# Exploring an antibody interface on a MOSC domain protein

The target is a MOSC domain-containing protein from Wenzhouxiangella sp., possibly just one domain of it: MLKYVSLLETRAGGGSRQTGARLKDDGTILIEGHDLGPGVDVFLGAGMTEYEWALSIKPPGVRALKMALACDDDVLAALGQRFSGDASADLQPFLDSNDVPYEFWSRLGE

The starting binder is an antibody Fv with these variable domains: VH: QVQLQHSGGGLEQPGGSLRISCAASGFISSFRYASWVRQAPGKGLQWVSTIILSNGETHYADSVRGRFTVSRDTSKNMVYLQMNSLRVEDTALYYCVKATSSSQFWGQGTLVTVSS VL: DIQMTQSPATLSVSPGETVTLSCRASQSIGSYLAWYRHKAGQAPMILVSGASTRASGAPARFSGSGYGTEFTLTITSLQSEDFAVYYCLQYKSKSTTFGQGTKVEVK

Predicted complex (target, then binder):
Amino acid sequence: MLKYVSLLETRAGGGSRQTGARLKDDGTILIEGHDLGPGVDVFLGAGMTEYEWALSIKPPGVRALKMALACDDDVLAALGQRFSGDASADLQPFLDSNDVPYEFWSRLGE
Amino acid sequence: QVQLQHSGGGLEQPGGSLRISCAASGFISSFRYASWVRQAPGKGLQWVSTIILSNGETHYADSVRGRFTVSRDTSKNMVYLQMNSLRVEDTALYYCVKATSSSQFWGQGTLVTVSS
Amino acid sequence: DIQMTQSPATLSVSPGETVTLSCRASQSIGSYLAWYRHKAGQAPMILVSGASTRASGAPARFSGSGYGTEFTLTITSLQSEDFAVYYCLQYKSKSTTFGQGTKVEVK
């Protein structure tokens, strides 16, 4: 059973984007993004080069997610198969349309 | 595919108020900020305001500071611009802009007309 | 405020030509410079950020250069959609400012 899967990793234009999913010891799935570099931050001013975000899916939500994926066991493998590369952009809409509960946070920094 | 949808706009008198809004479908976790950019008739582009989506921090052009308020509703993926004490020079096409680390998305704009 | 001055104000050229647009900042902005194309009736499109980094989705015929106070945008082999107004934007400060624009029109 996977404990981590990479969903997106790109390097372009002096920056990078990474998105992955991890299974925590308490059964929570943490879907995280970490973007480095200038990106298209033109309206923020100089120095805003790091962006982080996360979706936290607690065990009740993981059960709902498994049902939505028609997945019996290895949920991270299912996420990796379905939501990698360009398809990673579809993950949050998929959670919303299937009423999978999650908590969200983000941070923009220097 | 990300689509930015404007709403609001229209005609108002000097000294009046108007609220315009911008929504995006999905993808909310990837946006770093939202901005308003306007273009008055026959003029160039002018930045108006920015809101940092993670913490709600705001920045304003001097010409609108104290009159305009940018805000967000993260549960609805909405960004608003409340425009108070409107002046004739606020007449413009108002664009909503949202950005990720790799891409910038623009709406098609909403027209605000301020005249007596 | 950091003022951005673009030149020329208008450029009359034929399709297929190579052109260079200029942008000057009133003080050093390092590489915190973006270029936009704005076609009538459409939303602006970012072409370059960080002075020389082509934006995602921007055609390869666009290239930016410069540092400090002097910046250029080069467009090779102009296409029909390139007849538009071009803006530079400084984002060194949180009070970002556009240049006044350069209109590129068909000769």

The site on the target includes a stretch of loop and helix from P38 to M48, neighboring strands bearing R17, D35, Y51, W53 and F104, and a helix around Q92. Residues are numbered sequentially along each chain, not by an antibody scheme. All structures and outcomes here are computed, and none has been tested by experiment.

Each variant is built on, and compared with, the baseline: the best design so far. The first baseline is the starting Fv, which the calculation cannot dock with confidence.

## Across the CDR loops

The first variant combines heavy-chain R32I in CDR-H1 with light-chain Y32F in CDR-L1 and K94L in CDR-L3, and it ranks about the same. All three make the loops greasier, but the binding mode stays uncertain, so we learn little about these positions. The baseline stands.

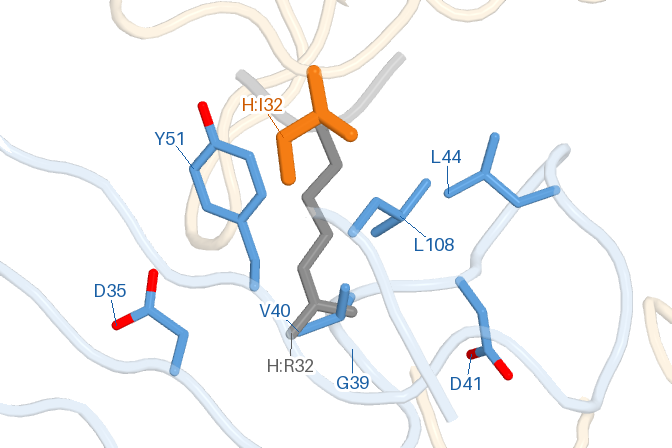
Heavy-chain R32I near target D35, D41 and Y51, with the old side chain gray, the new one orange and target residues blue. Here and below, any dashes link polar atoms that lie close in one sampled model; only those that persist from model to model count as bonds in the text.

Heavy-chain S35G in CDR-H1 and light-chain T53A in CDR-L2 also leave the ranking essentially unchanged. Trimming these small polar side chains yields no reliable placement, and neither mutation is kept.

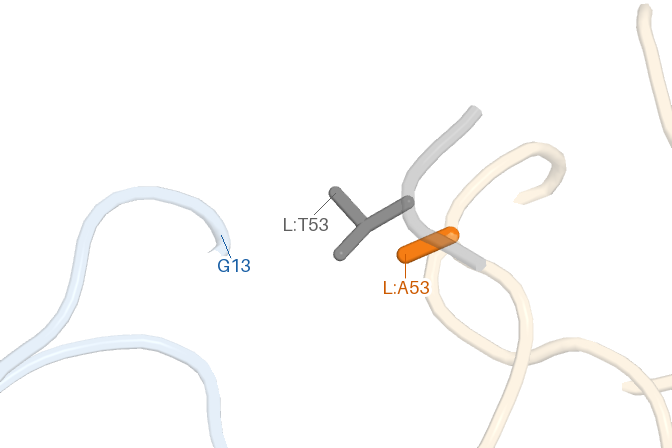
Light-chain T53A beside target G13.

Heavy-chain S102D, in CDR-H3, is predicted to strengthen binding. The Fv now docks convincingly, with the new aspartate forming a salt bridge to target R17. A carboxylate complements arginine's charge as serine cannot, which may help settle the orientation. This becomes the baseline.

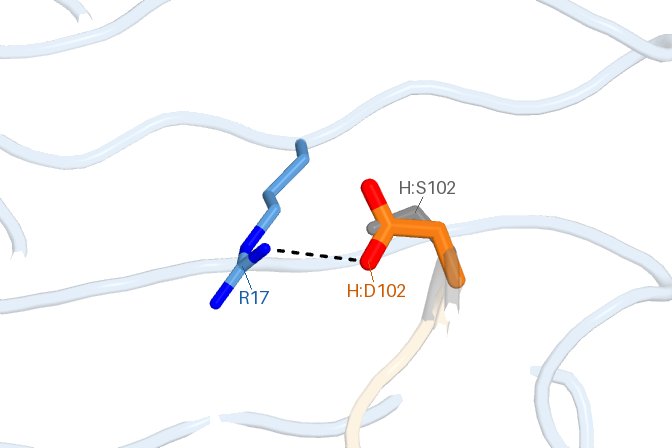
Heavy-chain S102D with target R17.

Next come heavy-chain F27H in CDR-H1, heavy-chain S54Y in CDR-H2 and light-chain T96M in CDR-L3. Together they rank far worse, and the docking becomes uncertain again. In the baseline, heavy-chain F27 rests against target W53, S88, A89 and Q92. Heavy-chain S54 lies against target S106 and R107 and hydrogen-bonds to the L108 backbone, while light-chain T96 grazes target F43. A more polar ring at 27 or extra bulk at the other positions could be responsible. All three are dropped.

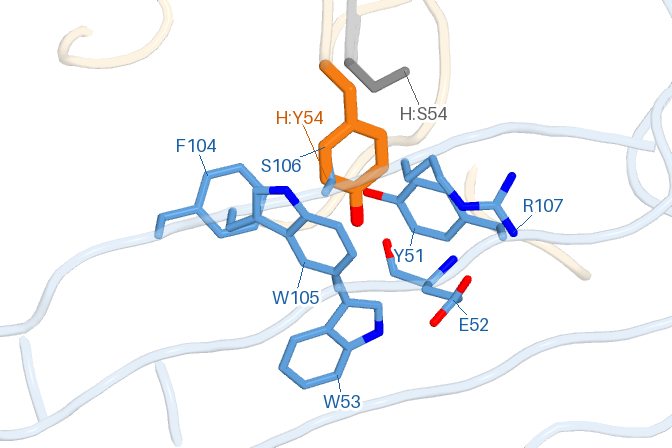
Heavy-chain S54Y, laid onto the earlier design's pose, near target W53, S106 and R107.

The calculation disfavors heavy-chain G26D, T50I and D102S, one in each heavy-chain CDR. Again no dependable complex emerges. G26 had been brushing target Q92 and P93, and T50 had a hydrogen bond to the target F43 backbone that isoleucine's side chain cannot make. Reverting D102 removes the charge that paired with target R17. Any of these could contribute, and the baseline holds.

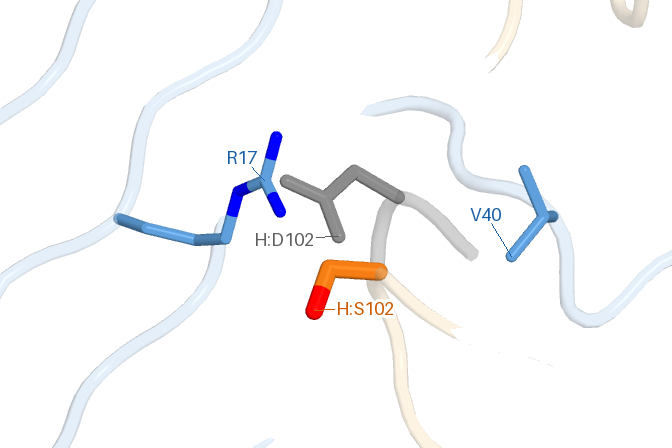
Heavy-chain D102S near target R17 and V40.

## CDR-H1 and its neighbors

With heavy-chain F31L in CDR-H1, predicted affinity increases, and the leucine is carried forward. Both residues hydrogen-bond to target Y51 through their backbone. Elsewhere, heavy-chain F27 loses contact with target Q92, and heavy-chain K76 with target F104. The contacts don't explain the gain, though a smaller hydrophobic side chain may fit the loop better.

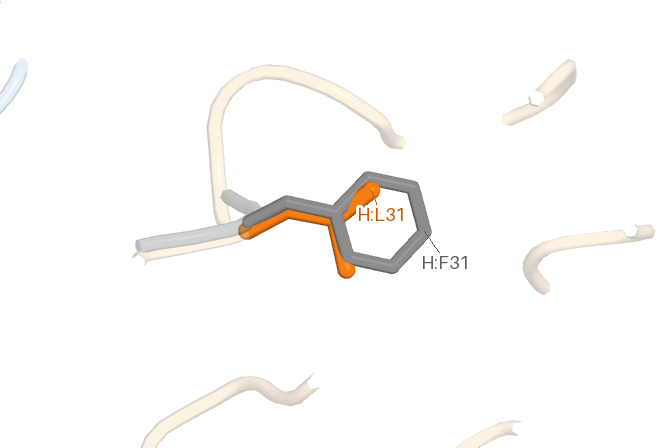
Heavy-chain F31L, with no target residue close enough to be drawn.

Heavy-chain I28T in CDR-H1, paired with light-chain K92Q in CDR-L3, ranks better. Threonine keeps isoleucine's branched shape and its backbone hydrogen bond to target Q92, while its hydroxyl adds a side-chain bond to that glutamine. Light-chain position 92 only skims target A46, before and after. The new bond is a plausible explanation, but neither mutation is tried alone. Both join the baseline.

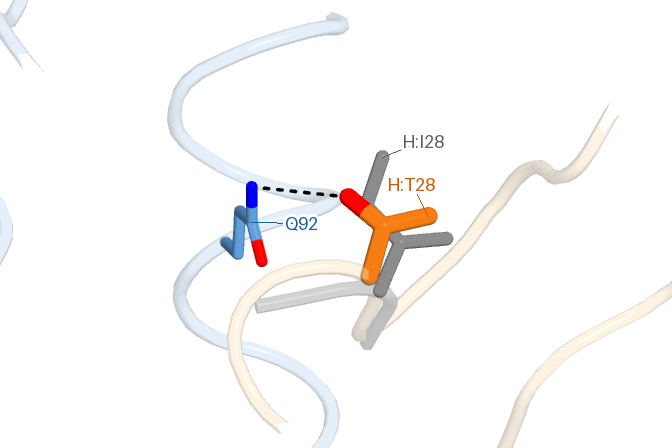
Heavy-chain I28T with target Q92.

## CDR-H3 and the surrounding loops

Heavy-chain S30N in CDR-H1, with S101D and D102S in CDR-H3, is predicted to weaken binding. The acid effectively moves one position along the loop. D101 takes over the salt bridge to target R17, but gives up serine's hydrogen bonds to R17 and D35 and sits near the negative charge of target D35. That repulsion may make 101 a poorer home for an acid. Heavy-chain position 30 remains peripheral, and heavy-chain R32 loses its packing against target D41. The variant is set aside.

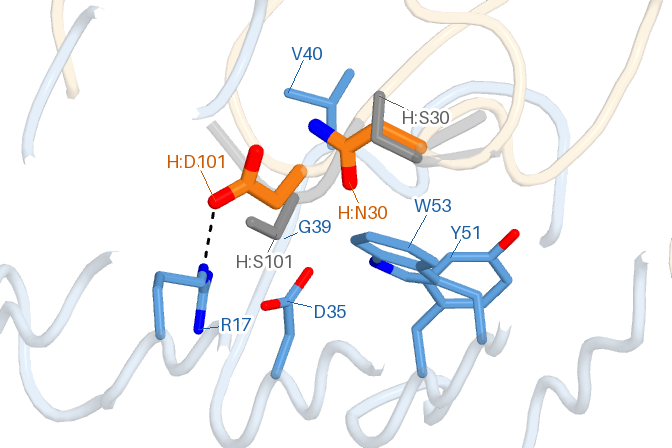
Heavy-chain S101D and S30N, with target R17, D35, V40, Y51 and W53.

Predicted affinity decreases sharply with heavy-chain T50F and S54L in CDR-H2 plus light-chain Y32L in CDR-L1. Heavy-chain F50 trades a hydrogen bond to the target F43 backbone for packing against L44, and L54 meets the same target residues as serine did, S106 and R107. The light-chain leucine hardly reaches target A46, where tyrosine sat snugly. Heavy-chain S101 also loses its bonds to target R17 and D35. New packing, here and elsewhere, apparently fails to repay these losses, so the baseline stays.

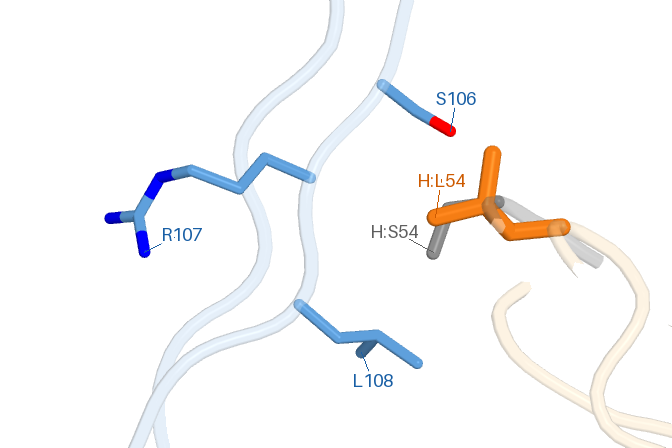
Heavy-chain S54L beside target S106, R107 and L108.

Rewriting CDR-H3 with heavy-chain A99S, T100N and S101G is favored by the calculation. Alanine had no steady contact, whereas S99 hydrogen-bonds to target D41. N100, like the threonine before it, touches the target only lightly. G101 gives up serine's side-chain bonds, but its backbone now bonds to target R17 and D41 while still pairing with the V40 backbone. Glycine's flexibility may permit this fit. Heavy-chain R32 also settles against target D35, albeit near the positive R17, and heavy-chain V97 reaches target F43. The three mutations share the credit and enter the baseline.

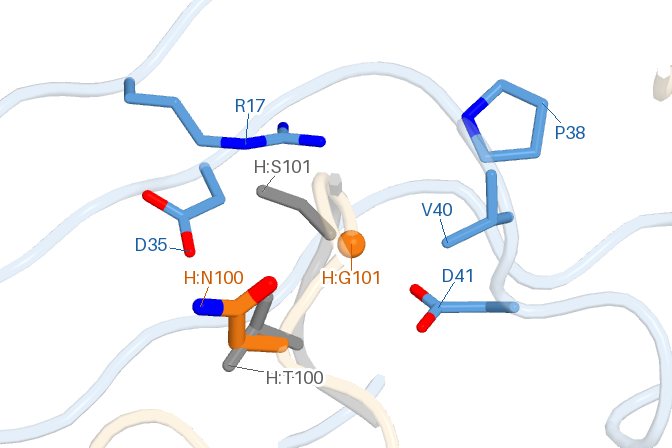
Heavy-chain S101G and T100N among target R17, D35, V40 and D41.

Heavy-chain D102R, a charge reversal in CDR-H3, ranks far worse. The aspartate only grazes target R17 and V40 in this baseline, yet with arginine the Fv can no longer be placed reliably. Repulsion from R17 is a likely cause, since charges interact even without close contact. D102 stays.

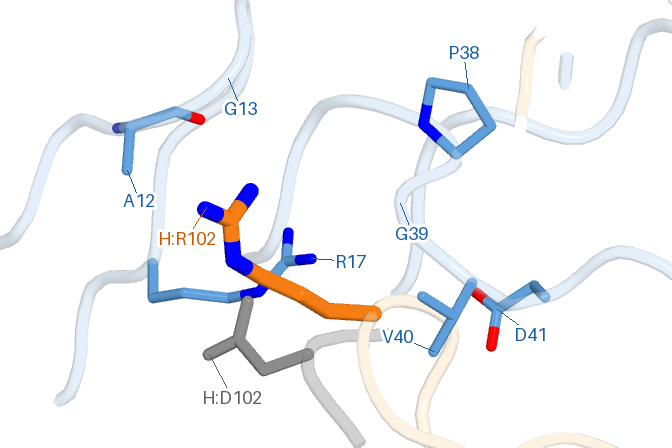
Heavy-chain D102R, laid onto the earlier design's pose, near target R17, V40 and D41.

## Along CDR-H1

Heavy-chain R32N is predicted to weaken binding greatly. Arginine forms salt bridges with target D35 and D41 and leans on Y51. Asparagine still meets Y51, touches L108 and bonds to the target V40 backbone, but it is short and neutral. The bonds from heavy-chain S99 to target D41 and G101 to target R17 also vanish. R32 seems to organize this polar network, and it is retained. Replacing it in the first variant probably cost nothing because there was no settled interface to disrupt.

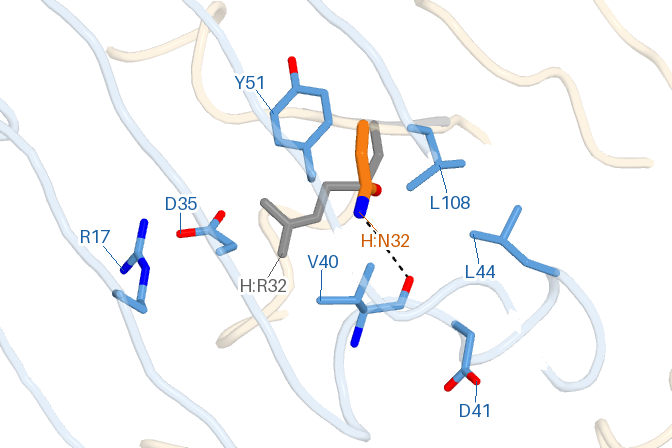
Heavy-chain R32N with target R17, D35, V40, D41 and Y51.

The calculation strongly disfavors heavy-chain L31N. The backbone bond to target Y51 survives, but heavy-chain F27 slips off target W53, T28 loses its backbone bond to Q92, and Q1 leaves A89, despite gains elsewhere. With leucine preferred over both phenylalanine and asparagine, a midsized hydrophobic residue may best support the loop's shape. Leucine remains.

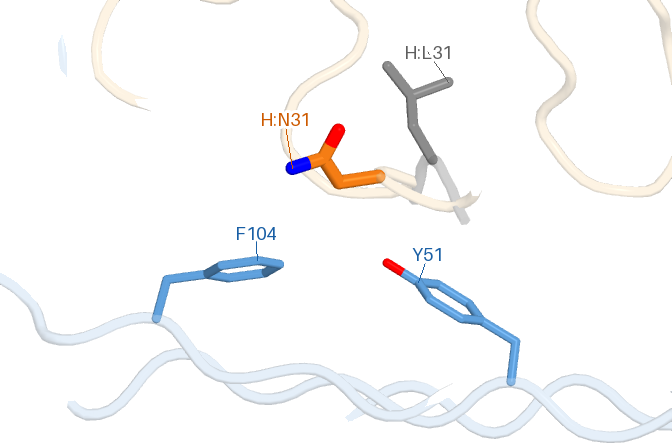
Heavy-chain L31N near target Y51 and F104.

Combining heavy-chain F27N with light-chain Y32I ranks much worse. Asparagine keeps contact with target A89 but loses W53, a natural partner for an aromatic ring. The light-chain isoleucine scarcely touches target A46, and heavy-chain contacts with target D35, F104 and L108 fall away. Either ring may matter, and both are kept.

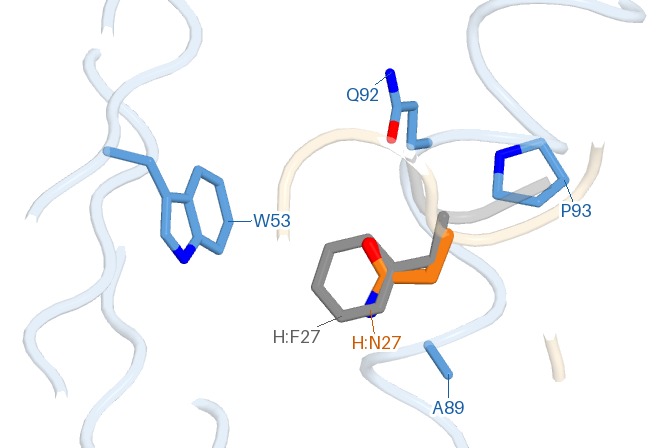
Heavy-chain F27N near target W53, A89, Q92 and P93.

For heavy-chain G26E, predicted affinity decreases steeply. Glycine sits lightly against target Q92, P93 and D96, while glutamate only brushes P93. Heavy-chain F27 gains contact with target Q92 but loses W53, and T28 loses its backbone bond to Q92. The loop may need glycine's flexibility, or an acid may be unwelcome near target D96. Both readings fit the earlier G26D variant, and the baseline is unchanged.

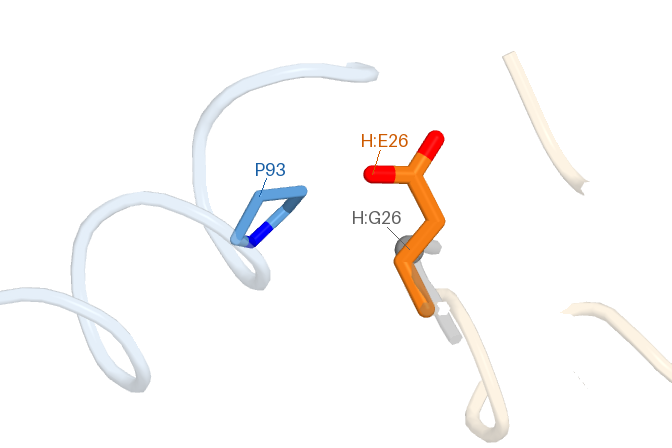
Heavy-chain G26E beside target P93.

## The whole interface

The best design carries heavy-chain I28T, F31L, A99S, T100N, S101G and S102D, plus light-chain K92Q. It ranks far better than the start, with a confidently predicted interface: VH: QVQLQHSGGGLEQPGGSLRISCAASGFTSSLRYASWVRQAPGKGLQWVSTIILSNGETHYADSVRGRFTVSRDTSKNMVYLQMNSLRVEDTALYYCVKSNGDSQFWGQGTLVTVSS VL: DIQMTQSPATLSVSPGETVTLSCRASQSIGSYLAWYRHKAGQAPMILVSGASTRASGAPARFSGSGYGTEFTLTITSLQSEDFAVYYCLQYQSKSTTFGQGTKVEVK

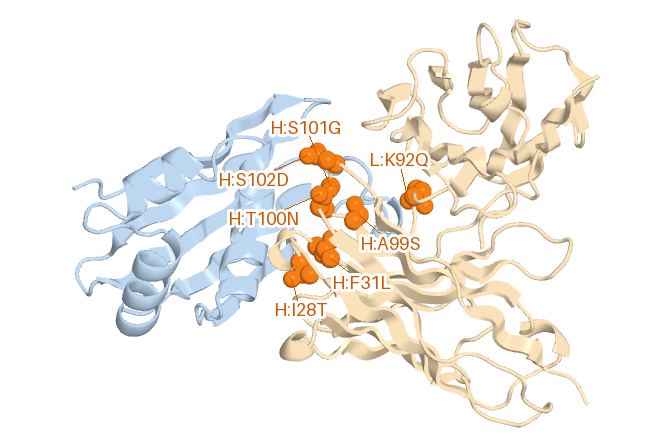
The final complex, with the target pale blue, the binder pale orange and side chains that differ from the start as orange spheres.

The predictions favor a binder that complements the target's charged cluster. Heavy-chain R32 supplies a long, positive side chain for target D35 and D41, small S99 and G101 provide hydrogen bonds, and an acid at 102 suits target R17. In CDR-H1, they favor glycine at 26, phenylalanine at 27 against target W53, a hydroxyl at 28 for target Q92, and leucine at 31.

Target F43 is surrounded by largely hydrophobic residues, including heavy-chain Y33, V37, W47 and V97 and light-chain L89 and F98, although none of these is varied here. Light-chain Y32 covers target A46.

The clearest things to avoid are heavy-chain arginine at 102, asparagine at 31 or 32, and glutamate at 26. On weaker evidence from combined mutations, the calculation also disfavors an acid at heavy-chain 101, bulk at heavy-chain 50 and 54, and removing the ring at heavy-chain 27 or light-chain 32.